# Fitting a nanobody to the helical face of KhpA

The starting design is a 117-residue nanobody that sits against a largely helical surface of its target, the RNA-binding protein KhpA. All structures and binding outcomes here are computed predictions, untested by experiment.

Target sequence: MKELLETMITPLIKYPEYLNIDVKEEPDKAVYHVIVHQDDVGRVIGKNGRVAKSIRTVVYAANRDKTRKVYVDIM

Starting nanobody: QLQLVESGGGLVQAGGSMRLSCAASGSIKYYVMGWHRQAPGKQRELVAAIFGGLTAYDDSVKGRFTISRDNTKNTVYLQMNSLKVEDTAVYYCARYRLENNVVYYYWGQGTQVTVSS

Predicted structure:
Amino acid sequence: MKELLETMITPLIKYPEYLNIDVKEEPDKAVYHVIVHQDDVGRVIGKNGRVAKSIRTVVYAANRDKTRKVYVDIM
Amino acid sequence: QLQLVESGGGLVQAGGSMRLSCAASGSIKYYVMGWHRQAPGKQRELVAAIFGGLTAYDDSVKGRFTISRDNTKNTVYLQMNSLKVEDTAVYYCARYRLENNVVYYYWGQGTQVTVSS
């Protein structure tokens, strides 16, 4: 999951060296905190949040463990 | 009502190439589209997705498969190169709808890809 997020996000950003993905795992969910350079946040969110929604759609579709909810938080 | 119809599957030798097509009965322009596959006895799993000009791939196909789309033809493609026996599966086209952190799918009927050694 983390590698999938890196693959999708890296082409969108100008400063890939600032990309950091922290995962918090709990019994019923996993939260992926995506940290990018301040100047890249708008590229990852996109107009009206469309890019972020598309990223979440792919990540949620790729989640093989349907008993755990997956969340993506972009900072 | 949206319909997705896959085509292009069949039998191919390992190392060969094959191109799948997915024709949609409606617009795909503003949607995330993808290909999933289901091998015998396994869950249906993501292969590739395309959105806003961006693509994502499962690690098992990266560098070998290419997803693309033609919005004027409402068609999504999967170019598969350097095929392996483990790529044998039914391949499904999907249009995705995200609602309340749950993905809902519009599925095609699937097309069989069989890779022989």
């Amino acid at each position: 999951m983390k590698e999938l997020l890196e693959t999708m996000i890296t082409p969108l950003i100008k400063y890939p060296e600032y990309l950091n993905i922290d995962v918090k795992e709990e019994p019923d969910k996993a939260v992926y905190h995506v940290i990018v350079h301040q100047d890249d946040v708008g590229r990852v969110i996109g107009k009206n949040g469309r890019v972020a929604k598309s990223i979440r759609t792919v990540v949620y579709a790729a989640n093989r463990d349907k008993t755990r909810k997956v969340y993506v938080d972009i900072m | 009502q949206l319909q997705l119809v896959e085509s292009g599957g069949g039998l191919v030798q390992a190392g060969g190439s094959m191109r799948l097509s997915c024709a949609a009965s409606g617009s795909i322009k503003y949607y995330v589209m993808g290909w999933h596959r289901q091998a015998p006895g396994k869950q249906r799993e993501l292969v590739a997705a395309i959105f806003g000009g961006l693509t994502a791939y499962d690690d098992s196909v990266k560098g070998r498969f290419t997803i693309s789309r033609d919005n004027t033809k409402n068609t999504v493609y999967l170019q598969m190169n350097s095929l392996k026996v483990e790529d044998t599966a039914v391949y499904y086209c999907a249009r995705y709808r995200l609602e309340n952190n749950v993905v809902y799918y519009y599925w095609g009927q699937g097309t069989q890809v069989t890779v022989s050694s």

Residues are numbered sequentially along each chain, not by an antibody scheme. The nanobody's CDR2 lays A49, F51, L54 and A56 against a mostly nonpolar patch formed by target M8, L12, S54, I55 and V58. In CDR1, V32 meets target S54 and T57. CDR3 spreads Y96, L98, N101, V103 and Y105 over target K53, T57, Y60, A61 and Y71. The framework adds contacts with target T7, A62 and R64.

Each mutant is made from, and compared with, the best design so far, called the reference.

## 1. Y30→D

Binder Y30, in CDR1, only grazes target R50. What happens when it becomes aspartate?

Result: The mutant scores above the starting design and becomes the reference. D30 forms a salt bridge with target R50, so a charge pair probably offers more than the ring's glancing contact.

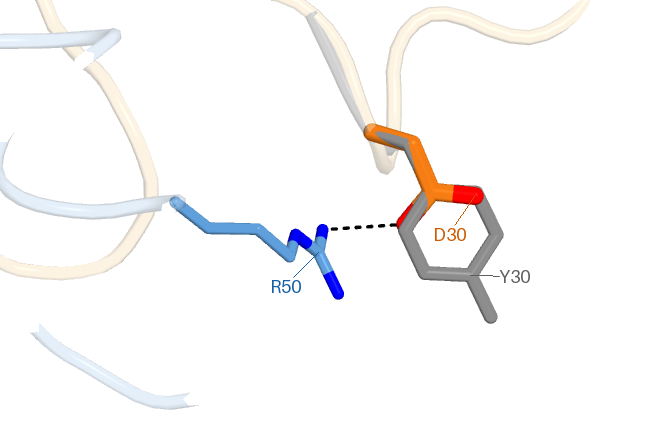
Y30→D beside target R50, with the old side chain gray, the new one orange and target residues blue. In every panel, a dashed line is a polar contact in that particular model; the text follows the consensus of the predictions, so the two can differ.

## 2. Y105→L

In CDR3, Y105 rests against target A61. How does leucine compare?

Result: The modelled interaction gets weaker, and Y105 stays. The mutant cannot be placed confidently on the target, so no contacts are available to explain the loss.

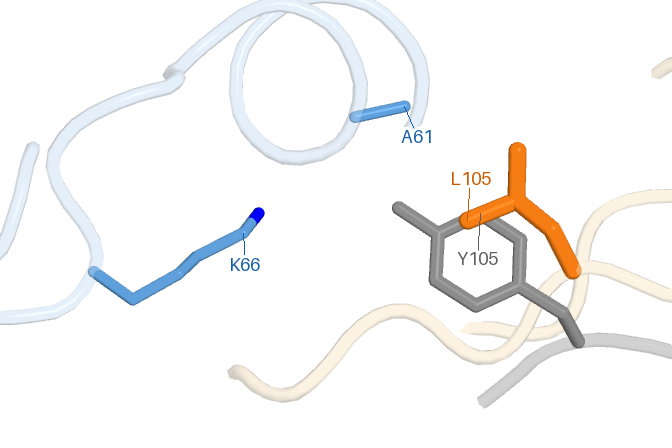
Y105→L with target A61 and K66.

## 3. N101→G

The CDR3 residue N101 lies against target Y60. What follows if glycine removes its side chain?

Result: This substitution is predicted to impair binding and is dropped. No reliable pose emerges. Glycine may cost the contact with target Y60 or make the loop too flexible.

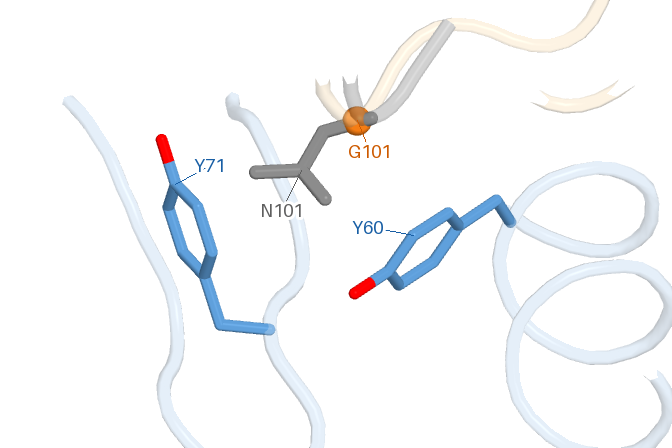
N101→G near target Y60 and Y71.

## 4. A49→V

Binder A49, in CDR2, touches V58 on a target helix. How does the larger, still nonpolar valine fare?

Result: The mutant is a poorer predicted binder, so alanine remains. Its position on the target is uncertain, but a branched side chain may need more room than this spot offers.

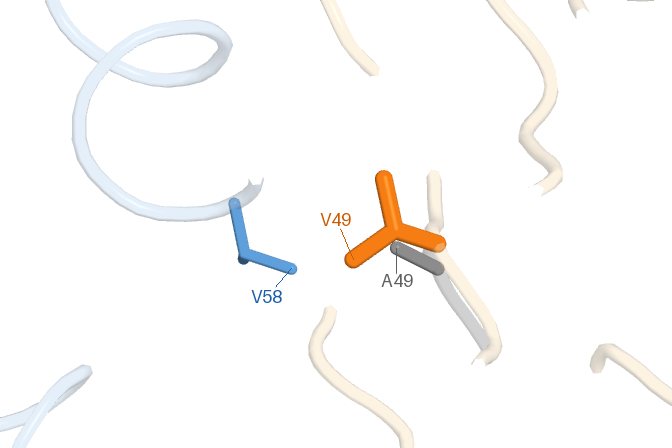
A49→V opposite target V58.

## 5. A49→H

What if the same alanine, facing target V58, becomes histidine?

Result: It scores far below the reference and is discarded. Again there is no trustworthy pose. A bulky, polar ring faring worse than valine is consistent with a tight, nonpolar site.

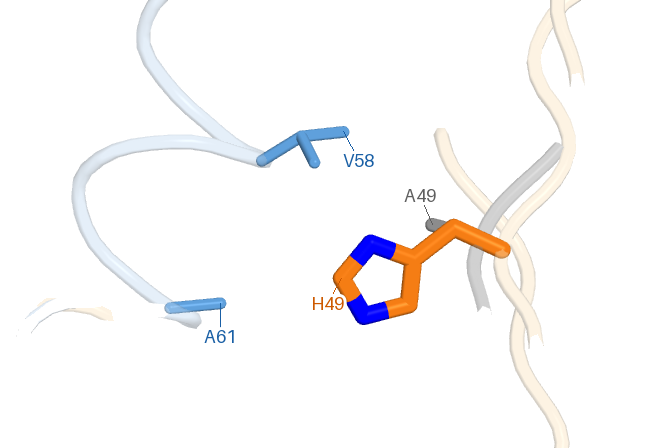
A49→H with target V58 and A61.

## 6. D58→I

In the binder's CDR2, D58 makes a salt bridge with R64 in a target loop. What is the effect of an uncharged isoleucine?

Result: The modelled interaction gets much stronger, and I58 joins D30 in the reference. Yet I58 has no consistent target contact, and binder E45 stops packing against target R64. The contacts do not explain the gain. An effect on the nanobody's own conformation is one possibility.

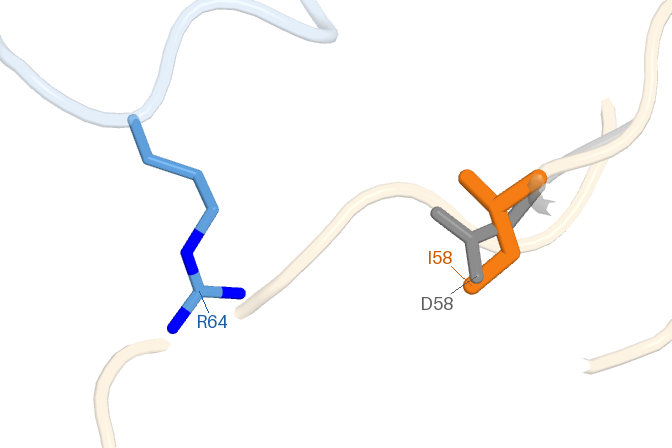
D58→I near target R64.

## 7. Y96→Q

Y96 in CDR3 covers target T57 and A61, one helical turn apart. How does glutamine do in its place?

Result: Predicted binding is impaired, and the reference keeps its tyrosine. Q96 only brushes the two residues, suggesting that a narrow, flexible side chain cannot cover the helix as a broad ring does.

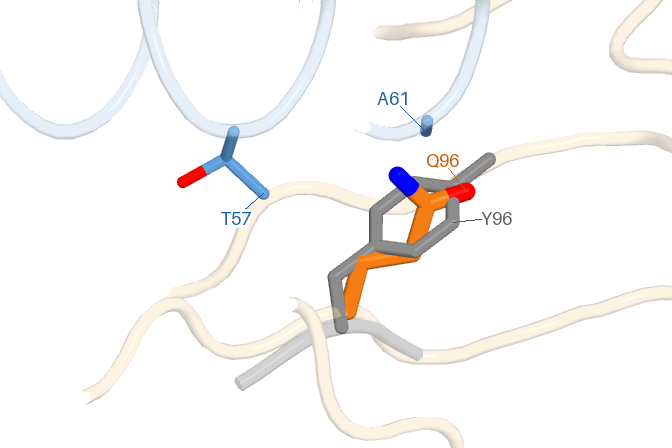
Y96→Q against target T57 and A61.

## 8. A56→G

Binder A56, in CDR2, sits against target M8. What does removing its methyl group do?

Result: The mutant scores about level with the reference, which stays unchanged. G56 makes faint contact with target L4 and M8, while binder F51 gains packing on target R50 and binder L54 on target I55. These gains may offset the missing methyl.

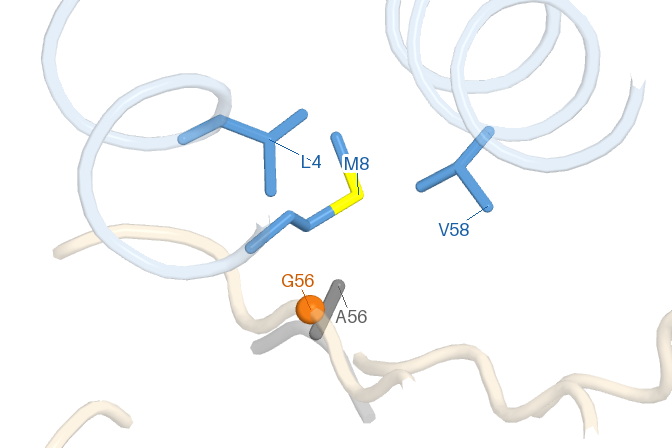
A56→G with target L4, M8 and V58.

## 9. L98→D

L98 in CDR3 nestles among target K53, R56, T57 and Y60, two of them positively charged. How does aspartate fare there?

Result: It makes a poorer predicted binder and is not kept. D98 forms a salt bridge with target R56 and a hydrogen bond to T57, and still touches K53, but loses Y60. The polar bonds probably fail to repay the lost packing and the cost of stripping water from a carboxylate.

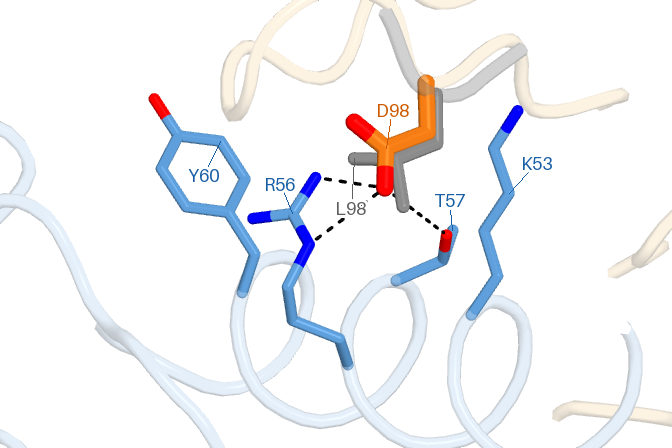
L98→D among target K53, R56, T57 and Y60.

## 10. Y105→H

Binder Y105 leans on target A61. What happens with histidine, a smaller aromatic residue?

Result: The mutant scores below the reference, so tyrosine stays. H105 hardly reaches target A61, although binder V103 now packs there. Together with the leucine mutant, this suggests that the position benefits from a large ring.

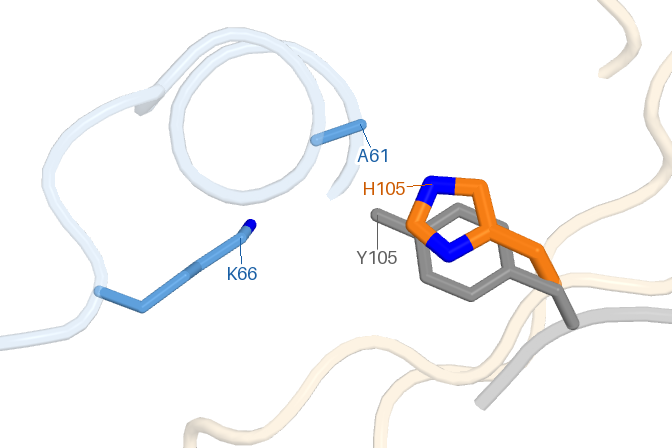
Y105→H near target A61 and K66.

## 11. A49→D

Binder A49 presents a methyl group to target V58. What comes of putting a negatively charged aspartate there?

Result: The modelled interaction weakens, and alanine is retained. The nanobody adopts a different pose, in which D49 hydrogen-bonds to the backbone of target M1 and touches target L4. The original site probably accommodates neither the added size nor the charge.

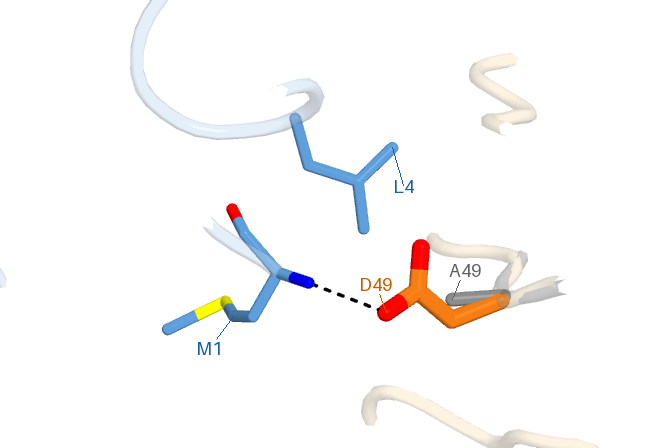
A49→D with target M1 and L4, the old binder laid onto the new pose.

## 12. L98→Y

Binder L98 contacts target K53, R56, T57 and Y60. How does a tyrosine ring compare?

Result: Tyrosine is predicted to impair binding, leaving the reference as it is. Y98 keeps target K53 and T57 but loses R56 and Y60. Leucine's compact, nonpolar shape seems to fit these neighbours better than either replacement.

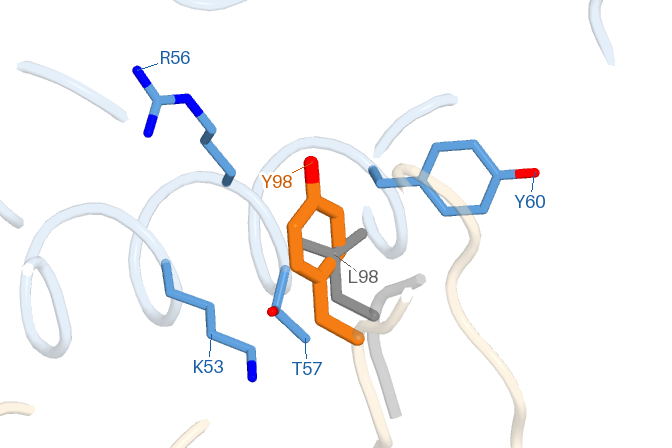
L98→Y among target K53, R56, T57 and Y60.

## 13. D30→E

Binder D30 pairs with target R50. Glutamate carries the same charge on a longer arm, so what does the exchange do?

Result: Predicted binding is essentially unchanged, and D30 is kept. E30 makes the same salt bridge, which suggests that charge matters more here than exact reach.

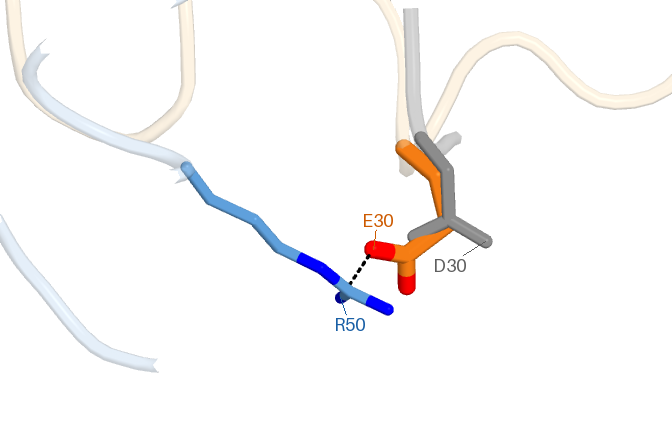
D30→E beside target R50.

## 14. Y105→E

What if binder Y105, lying on target A61, trades its ring for the acidic side chain of glutamate?

Result: This mutant is a poorer predicted binder and is set aside. E105 forms a salt bridge with target K66 and binder V103 picks up target A61, but binder N101 loses target Y71. As with leucine and histidine, the likely cost is the loss of tyrosine's broad packing surface.

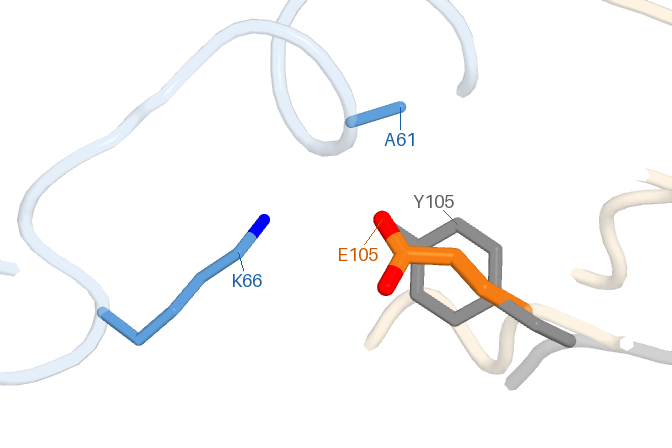
Y105→E with target A61 and K66.

## 15. V32→N

V32 in CDR1 presses against target S54 and T57, both bearing hydroxyl groups. How does a polar asparagine fare?

Result: It scores below the reference, and valine remains. N32 touches and hydrogen-bonds to target S54 but no longer meets T57, and binder L98 loses target R56. The hydrogen bond appears to be worth less than the packing it displaces.

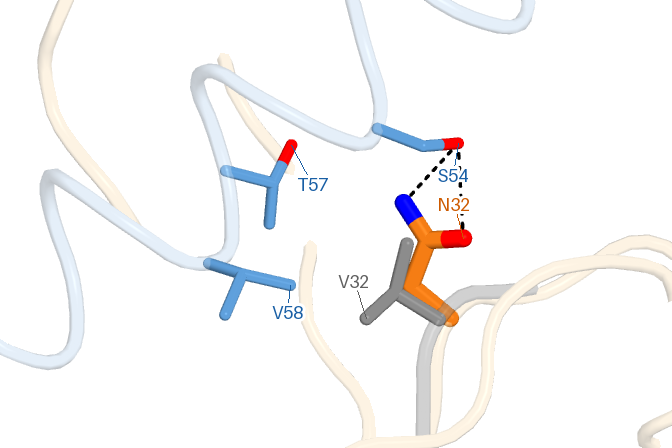
V32→N near target S54, T57 and V58.

## 16. V103→W

In CDR3, V103 lies against target Y60. What happens when tryptophan faces that aromatic residue?

Result: The modelled interaction gets much weaker, so V103 stays. The complex has no dependable pose. One plausible reason is that the large indole ring cannot fit between the loop and the target helix.

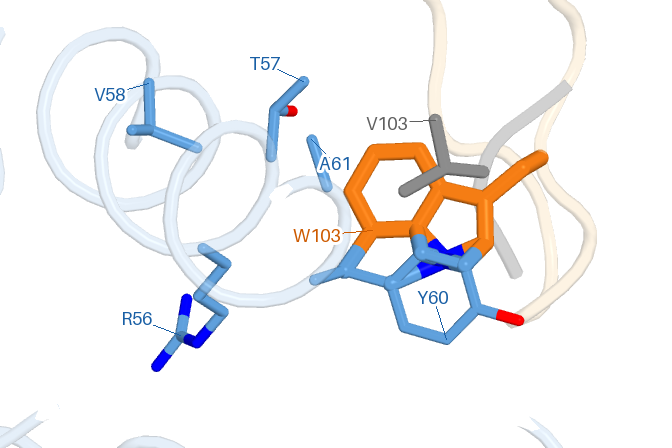
V103→W with target R56, T57, V58, Y60 and A61.

## 17. L54→I

In the reference, CDR2 residue L54 only skims target M8. What does its isomer isoleucine, branched closer to the backbone, change?

Result: The mutant is a far better predicted binder and becomes the reference. I54 packs against target M8, P11 and L12. Since size and polarity hardly change, the gain probably comes from a closer match of shape to this nonpolar patch.

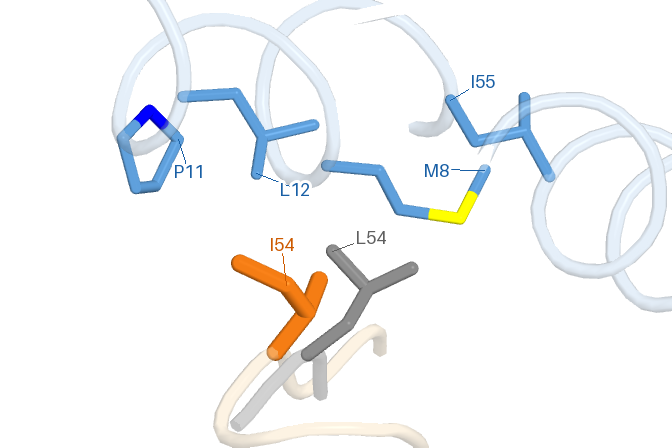
L54→I with target M8, P11, L12 and I55.

## What KhpA wants from a binder

The best design carries Y30→D, L54→I and D58→I. It scores far above the start, and its interface is predicted with confidence.

Final nanobody: QLQLVESGGGLVQAGGSMRLSCAASGSIKDYVMGWHRQAPGKQRELVAAIFGGITAYIDSVKGRFTISRDNTKNTVYLQMNSLKVEDTAVYYCARYRLENNVVYYYWGQGTQVTVSS

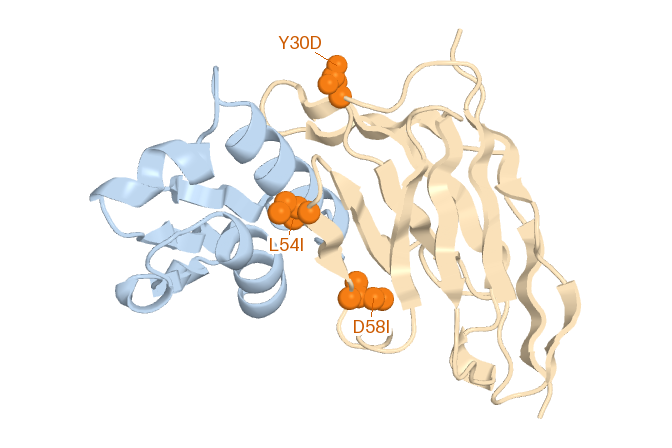
The final complex, with the target pale blue, the binder pale orange and the side chains that differ from the start as orange spheres.

The predictions favor close, mostly nonpolar packing along the target's helices. In CDR2, that means isoleucine at 54 against target M8, P11 and L12, and a small alanine at 49 against target V58. Binder F51 spans target M8, S54, I55 and V58, though no mutant tests it. Binder position 56 tolerates alanine or glycine, while 58 prefers isoleucine to aspartate for reasons the contacts leave open.

Along the target helix from K53 to A61, the favored binder residues are tyrosines at 96 and 105, leucine at 98, and valines at 32 and 103. Binder N101, touching target Y60 and Y71, is preferred to glycine. Either acidic residue suits binder position 30, although its salt bridge to target R50 is not among the final design's contacts.

The predictions disfavor extra bulk at binder position 49, tryptophan at 103, and smaller replacements for the tyrosines at 96 and 105. They also argue against trading good packing for a polar bond: at binder positions 32, 98 and 105, a new hydrogen bond or salt bridge comes with weaker predicted binding.